Editing a minibinder against a methyltransferase subunit

The target is tetrahydromethanopterin S-methyltransferase subunit A 1 from Archaea, or possibly one domain of it: MAEEYYPWGGEFTACSPNGYVGVVLLNIQYTPPESVAIYGRLKTENIGIEKIVANTISNPHIRFLVVCGDDIRGHRSGSSLLALHKNGIDGNHRIIGAPGAIPYIENLKEGAIKRFQVQLNIVDLIGEKEKEKIDKIIADCTKTSPSSFGDPYIAIRIKPETTVNLADKRALHSKIVINYMGKVEKRGV

The starting design is a 63-residue minibinder: MDFDDDGELDLEWFEREYEEIGAKYSYDDLDDPNFPPEERERLIFLYRYYLRLYRVLNGLEVV

Predicted starting complex, target first:
């Protein structure tokens, strides 16, 4: 069911496949209503942002992206996501105007970023942690009943069968991903 | 800082460098305006190299 959309696996919850709203959780304790399409945490201003872009544009029903909770110092991933939507990337693949420390988009083509910019309307609730206010904003977005943007946009594919060497590389990848996502690991440990 | 030999990533060298920098600096240090520019460039290089390595480790194809 979630596999029909959302080609980039991760720590997210797929809800209503025809939902109009995606929810990005920064530093917040909040569970969105099941009427949203998808929700999940954004931890990093690089891979985390790429996952959000790739997954949201794969489902053209998603027309609003609500970003809520406290941004995290160093990563500033919420603000970097907003900067990506507003400004795109430069010739060196850096998110223009992003305050995050390593705000580079290495694994998406510019076409995916442009699709993200036109498909999604960002709702900036950075700093907002109050459930009632967030619920109300989600409800207001849902009531607009926006039309689907068009066809799914597939930005990436995962090819598990081409990863025969994963036993050795997974051990290294788990170590590196944990270390590179390490700001997350240092906090989650 | 170009470590490539025959175009292959030396994962043991990369992992060692990555661990060394992680032990010396935190992500919060990158917000420090006094953070050494050359170390910032090296750290950014290593992180960006990992972001490309991510494709190989996860079987990710950019469409």
């Amino acid at each position: 069911m979630a596999e029909e959309y959302y080609p980039w696996g991760g720590e997210f919850t797929a809800c209503s496949p025809n939902g109009y709203v995606g929810v990005v959780l920064l530093n917040i304790q909040y569970t969105p209503p099941e009427s949203v399409a998808i929700y999940g945490r954004l931890k990093t201003e690089n891979i985390g942002i790429e996952k959000i872009v790739a997954n949201t544009i794969s489902n053209p029903h998603i027309r609003f992206l609500v970003v809520c909770g406290d941004d995290i110092r160093g990563h500033r991933s919420g603000s970097s996501l907003l900067a990506l939507h507003k400004n795109g990337i430069d010739g060196n693949h850096r998110i223009i105007g992003a305050p995050g420390a390593i705000p580079y988009i290495e694994n998406l083509k510019e076409g995916a970023i442009k699709r993200f910019q036109v498909q999604l309307n960002i709702v900036d609730l950075i700093g907002e942690k109050e459930k009632e206010k967030i619920d109300k904003i989600i409800a207001d977005c849902t009531k607009t009943s926006p039309s689907s943007f068009g066809d799914p946009y597939i930005a990436i594919r995962i090819k598990p069968e081409t990863t025969v060497n994963l036993a050795d590389k997974r051990a290294l990848h788990s170590k590196i991903v944990i270390n590179y996502m390490g700001k997350v690991e240092k906090r989650g440990v | 800082m170009d470590f490539d030999d025959d175009g292959e990533l030396d994962l043991e060298w990369f992992e060692r460098e990555y661990e060394e920098i992680g032990a010396k600096y935190s992500y919060d240090d990158l917000d420090d305006p006094n953070f050494p520019p050359e170390e910032r460039e090296r750290l950014i290089f290593l992180y960006r190299y990992y972001l490309r390595l991510y494709r190989v480790l996860n079987g990710l194809e950019v469409v």

Every structure and outcome here comes from computed models of the complex, and nothing is measured.

The binder lays its third helix across the target. There, Leu51 and Tyr54 meet target Ile47, while Arg48 reaches target Asn92, Tyr104 and Glu106. The second helix covers target Ala101 and Ile102, and the first sits by target Lys175 and Ile176. The binder's tail forms a short strand, with backbone hydrogen bonds to target Ala155, Arg157 and Lys159. Each step edits the parent sequence, meaning the best binder so far.

Step 1. Arginine in place of Glu20, with histidine in place of Asn58, probably makes no real difference to predicted affinity. Position 20 has no lasting contact with the target in either form, and either residue at 58 only grazes target Ile158 and Thr163. Neither edit is kept.

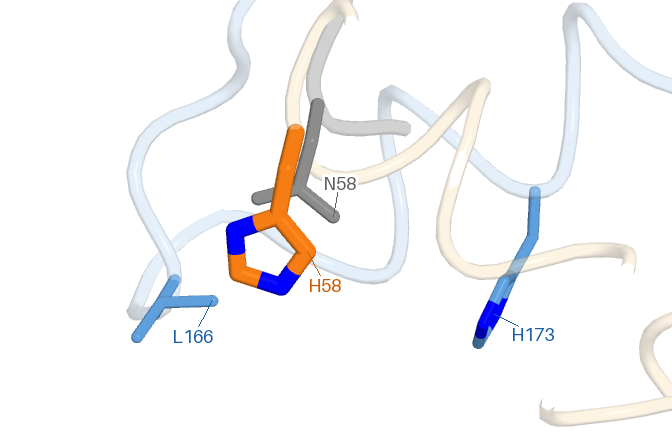
Histidine in place of Asn58, with the old side chain gray, the new one orange, and target Leu166 and His173 blue. Throughout, dashed lines are the polar contacts of just the one model drawn; the description keeps to bonds found in a majority of the models.

Step 2. Isoleucine in place of Leu11, methionine in place of Tyr18 and tyrosine in place of Asp31 are together predicted to be strongly affinity-enhancing. Asp31 forms salt bridges with target Arg73 and Arg76, whereas the tyrosine lies against target Gly74 and Ala101 and hydrogen bonds to both backbones. A fitted ring may be worth more than charge pairs that compete with water. However, the binder also shifts, position 11 leaves target Leu172 and Met18 brushes target Ile176 and Val184, so no single edit can take the credit. All three enter the parent sequence.

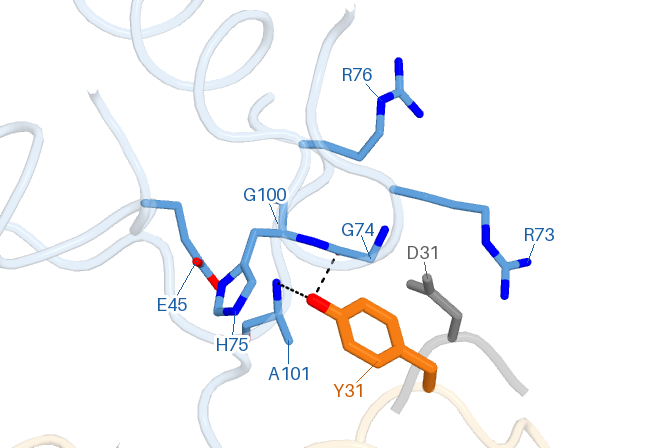
Tyrosine in place of Asp31, beside target Arg73, Gly74, Arg76 and Ala101.

Step 3. Compared with the parent sequence, methionine in place of Phe3, alanine in place of Arg48 and histidine in place of Arg55 are predicted to reduce affinity sharply. Alanine cannot reproduce Arg48's hydrogen bonds to target Asn92 or its salt bridge with target Glu106. His55 loses the hydrogen bond to target Asn107, and Met3 lets go of target Asn107 and Lys109. The edits are dropped.

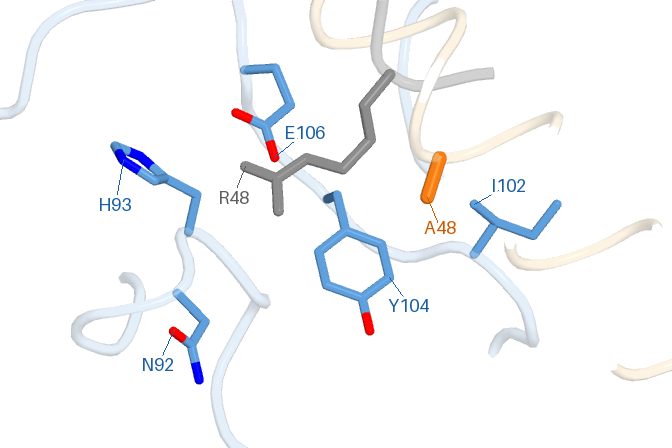
Alanine in place of Arg48, near target Asn92, Tyr104 and Glu106.

Step 4. The variant with serine in place of Met1 and valine in place of Leu57 roughly ties with the parent sequence on predicted affinity. Serine gives up contact with target His93 and Glu106, while valine settles against target Arg170 and His173 as the binder moves. These changes may cancel, or each may matter little. The parent sequence stays.

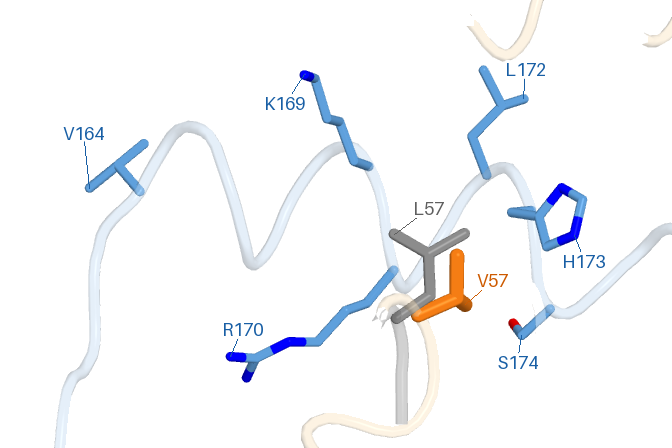
Valine in place of Leu57, near target Val164, Arg170 and His173.

Step 5. If the binder takes on asparagine in place of Arg48 and alanine in place of Arg52, its engagement is expected to be badly impaired. The variant has no reliable placement on the target, so its contacts cannot be read. Arg52 only skims target Glu106 and Asn107 in the parent sequence, which makes losing Arg48's network the likelier cause. Both arginines stay.

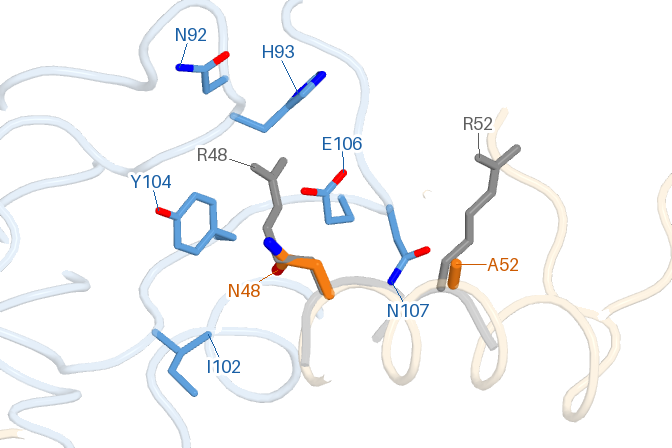
Asparagine in place of Arg48 and alanine in place of Arg52, with target Asn92, Glu106 and Asn107.

Step 6. My read on arginine in place of Met18 and isoleucine in place of Val62 is a probable loss in predicted affinity. Isoleucine keeps valine's contacts with target Asn107 and Lys109, while arginine loses methionine's light touch on target Ile176 and Val184. A charge may suit that greasy patch poorly, but such small contact changes do not fully explain the result. Neither edit is kept.

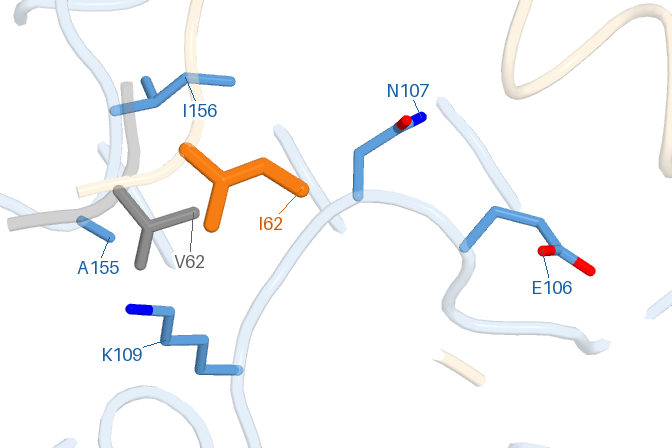
Isoleucine in place of Val62, beside target Asn107 and Lys109.

Step 7. The mutant with valine in place of Glu15, tyrosine in place of Arg48 and tryptophan in place of Val63 is modelled as strongly affinity-reducing. Tyr48 still meets target Tyr104 and Glu106, but lacks the salt bridge and the bonds to target Asn92. Trp63 keeps its backbone bond to target Ala155 yet loses valine's packing along target Ile154 to Ile156. Closer contact between Val15 and target Ile176 apparently cannot compensate, and the set is dropped.

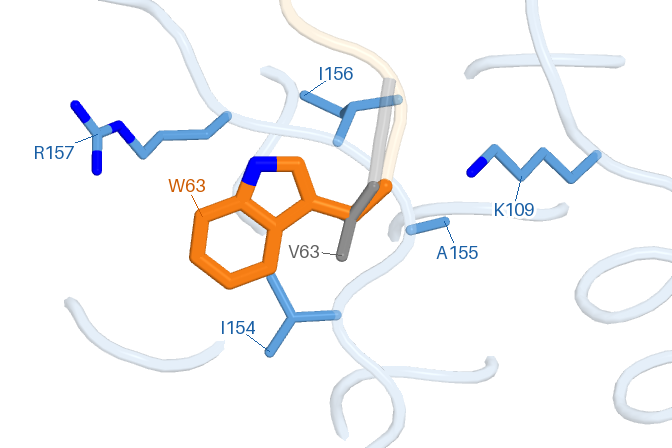
Tryptophan in place of Val63, along target Ile154, Ala155, Ile156 and Arg157.

Step 8. Aspartate in place of Leu30, histidine in place of Arg55 and alanine in place of Leu57 are predicted to reduce affinity greatly. No dependable arrangement of the complex emerges. In the parent sequence, which stays, Leu30 covers target Ala101 and Ile102, where burying a charge would plausibly be costly. Replacing Arg55, a hydrogen bond partner of target Asn107, may add to the damage.

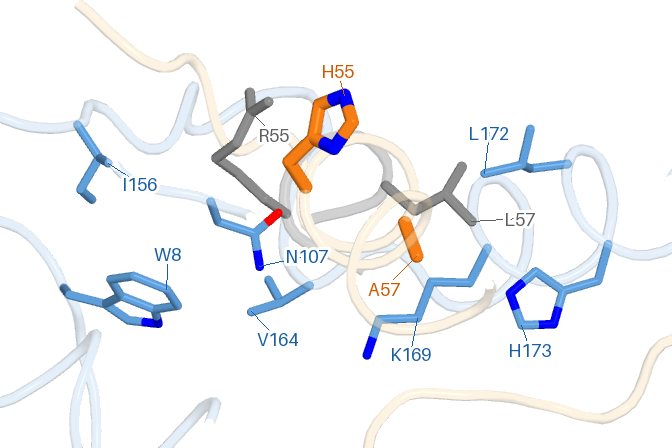
Alanine in place of Leu57 and histidine in place of Arg55, with target Asn107, Ile156 and Val164.

Step 9. Against the parent sequence, the variant with tyrosine in place of Phe3 and glutamate in place of Arg48 loses heavily on predicted affinity. Its position is too uncertain to assign contacts. Glutamate would put a negative charge beside target Glu106, so repulsion is a reasonable guess, though the edit at position 3 may contribute. Both are discarded.

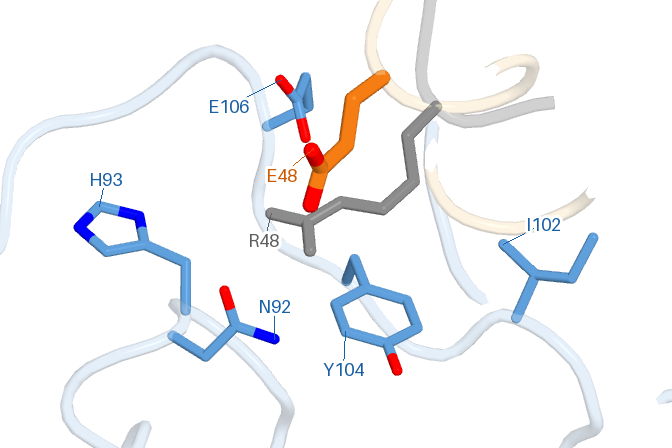
Glutamate in place of Arg48, laid onto the earlier design's pose near target Asn92, Tyr104 and Glu106.

Step 10. With leucine in place of Gly59 and tryptophan in place of Glu61, the binder's engagement is expected to be severely impaired. Leucine touches target Val164 but loses the backbone hydrogen bond to target Lys159, perhaps because glycine allows a turn that leucine resists. Tryptophan keeps the backbone bond to target Arg157 but cannot form glutamate's salt bridge with it. The parent sequence is unchanged.

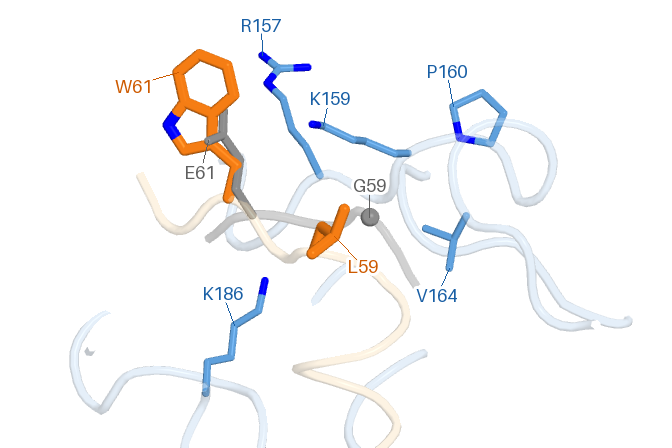
Tryptophan in place of Glu61 and leucine in place of Gly59, near target Arg157, Lys159 and Val164.

Step 11. Arginine in place of Tyr27, with phenylalanine in place of both Val56 and Leu60, reads as a large loss in predicted affinity. Arg27 forms a salt bridge with target Glu45 but leaves target Ala101 and Gly182. Phe56 reaches target Arg170, and Phe60 adds target Asn107 to leucine's contacts. The extra bulk may displace the binder, which shifts and loses Tyr54's hydrogen bond to target Lys51. None of the edits is kept.

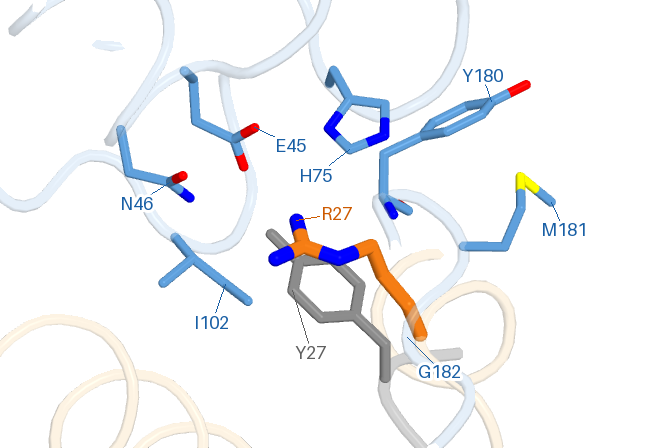
Arginine in place of Tyr27, near target Glu45, His75, Ile102 and Met181.

Step 12. Aspartate in place of Gly7 and isoleucine in place of Leu51 come out as affinity-enhancing in the prediction. Position 7 has no stable target contact before or after, and Ile51 meets the same target residues as leucine: Asn46, Ile47, Glu106 and Asn107. Nearby, the binder's Ile44, Tyr47 and Tyr50 gain contact with target Ile102, Gly182 and Ile47, respectively. The helix may seat more snugly, though the two edits cannot be separated. Both join the parent sequence.

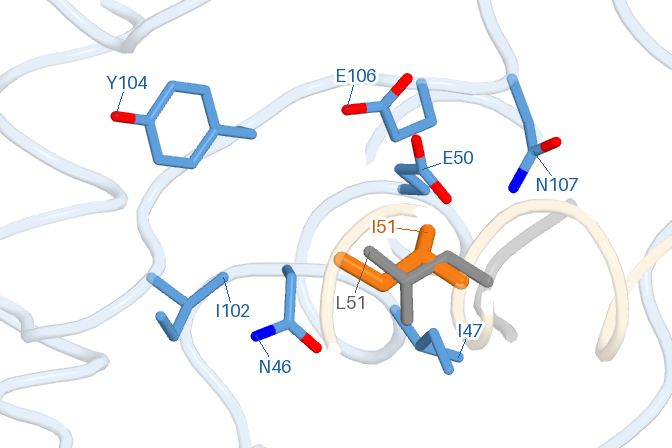
Isoleucine in place of Leu51, among target Asn46, Ile47, Glu106 and Asn107.

Step 13. Compared with the new parent sequence, aspartate in place of both Ile11 and Tyr31, plus phenylalanine in place of Asn58, is predicted to reduce affinity steeply. Asp31 regains its salt bridges with target Arg73 and Arg76 but surrenders the hold on target Gly74 and Ala101. Asp11 hydrogen bonds to target His173, and Phe58 makes only glancing contacts. This supports the case for Tyr31 without isolating it, and the edits are dropped.

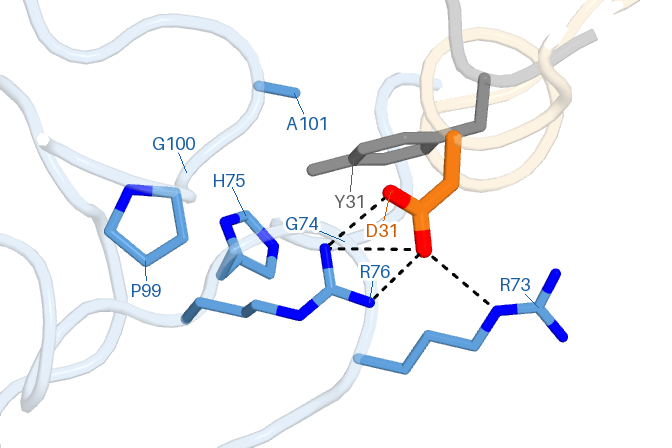
Aspartate in place of Tyr31, beside target Arg73, Gly74, Arg76 and Ala101.

Step 14. The variant with valine in place of both Ile11 and Leu30, and lysine in place of Tyr54, loses to the parent sequence on predicted affinity. Val11 picks up target Leu172, but the shorter Val30 no longer reaches target Ile102. Lys54 keeps target Ile47 and gains target His173, while losing target Trp8 and Lys51, whose positive charge may repel it. The parent sequence stands.

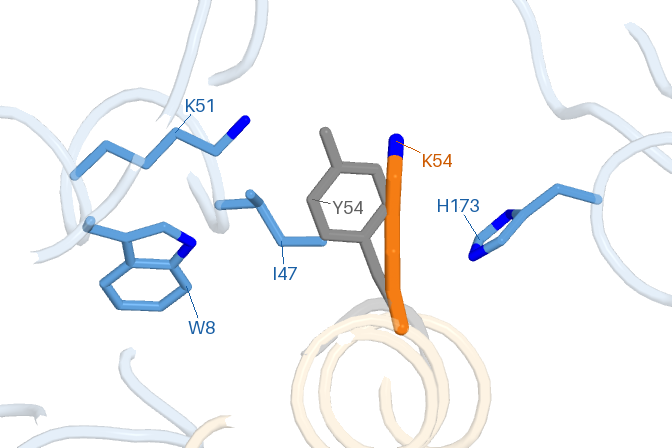
Lysine in place of Tyr54, near target Trp8, Ile47, Lys51 and His173.

Step 15. If the binder takes on tryptophan in place of Arg48 and methionine in place of Tyr50, its modelled engagement is greatly impaired. Met50 retains contact with target Ile47 and Ile178. Trp48 hydrogen bonds to target Glu106 but loses the salt bridge, along with target Asn92 and Tyr104, making it the likelier cause. Neither edit is kept.

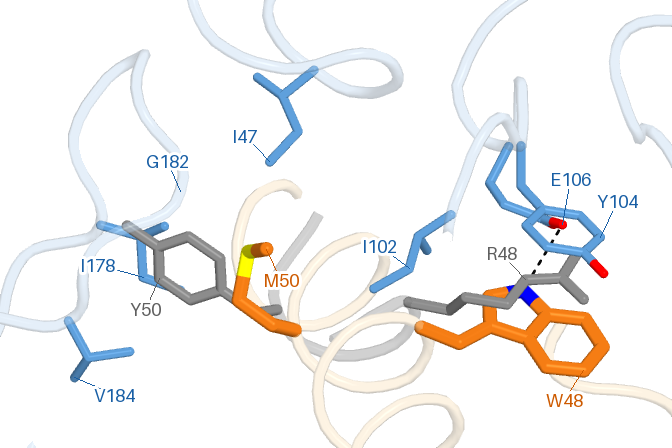
Tryptophan in place of Arg48 and methionine in place of Tyr50, with target Ile47, Tyr104, Glu106 and Ile178.

Step 16. My read on phenylalanine in place of Tyr47 and leucine in place of Arg48 is a large predicted loss in affinity. Phe47 lacks the hydroxyl that bonds to the backbone of target Gly182. Leu48 rests against target Tyr104 and Glu106 but makes none of arginine's polar bonds. Much of the packing survives, which suggests that packing alone is not enough here. Both edits are dropped.

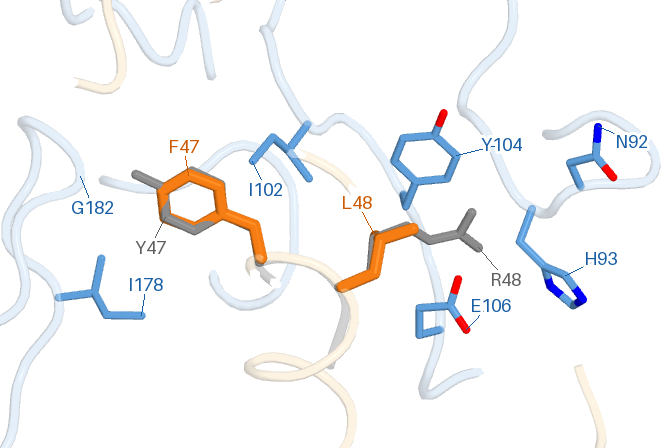
Leucine in place of Arg48 and phenylalanine in place of Tyr47, with target Asn92, Glu106 and Gly182.

The best design overall comes from step 12: MDFDDDDELDIEWFEREMEEIGAKYSYDDLYDPNFPPEERERLIFLYRYYIRLYRVLNGLEVV

It carries Asp7, Ile11, Met18, Tyr31 and Ile51. Its predicted binding is far better than the starting design's, and its interface is modelled with confidence.

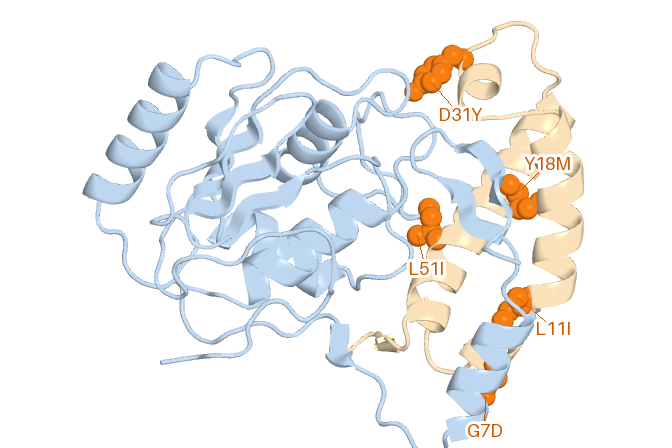
The final complex, with the target pale blue, the binder pale orange and side chains that differ from the start as orange spheres.

On the binder's third helix, the predictions favor arginine at 48, whose length and charge let it span target Asn92, Tyr104 and Glu106. Every replacement fares far worse, although always alongside other edits. Around it, they favor tyrosines at 47 and 54 that both pack and hydrogen bond, a branched hydrophobic residue such as isoleucine at 51, and arginine at 55 for target Asn107.

On the second helix, they favor tyrosines at 27 and 31 with leucine at 30, covering the target loops around Gly74 and Ala101. In the tail, they favor Gly59, Leu60, Glu61 and Val63, which combine backbone pairing with compact packing and a salt bridge to target Arg157.

Since the edits come in groups, the cautions are inferences. The predictions argue against charges facing the target's hydrophobic patches, extra bulk in the binder's tail, and purely greasy replacements for side chains that also hydrogen bond.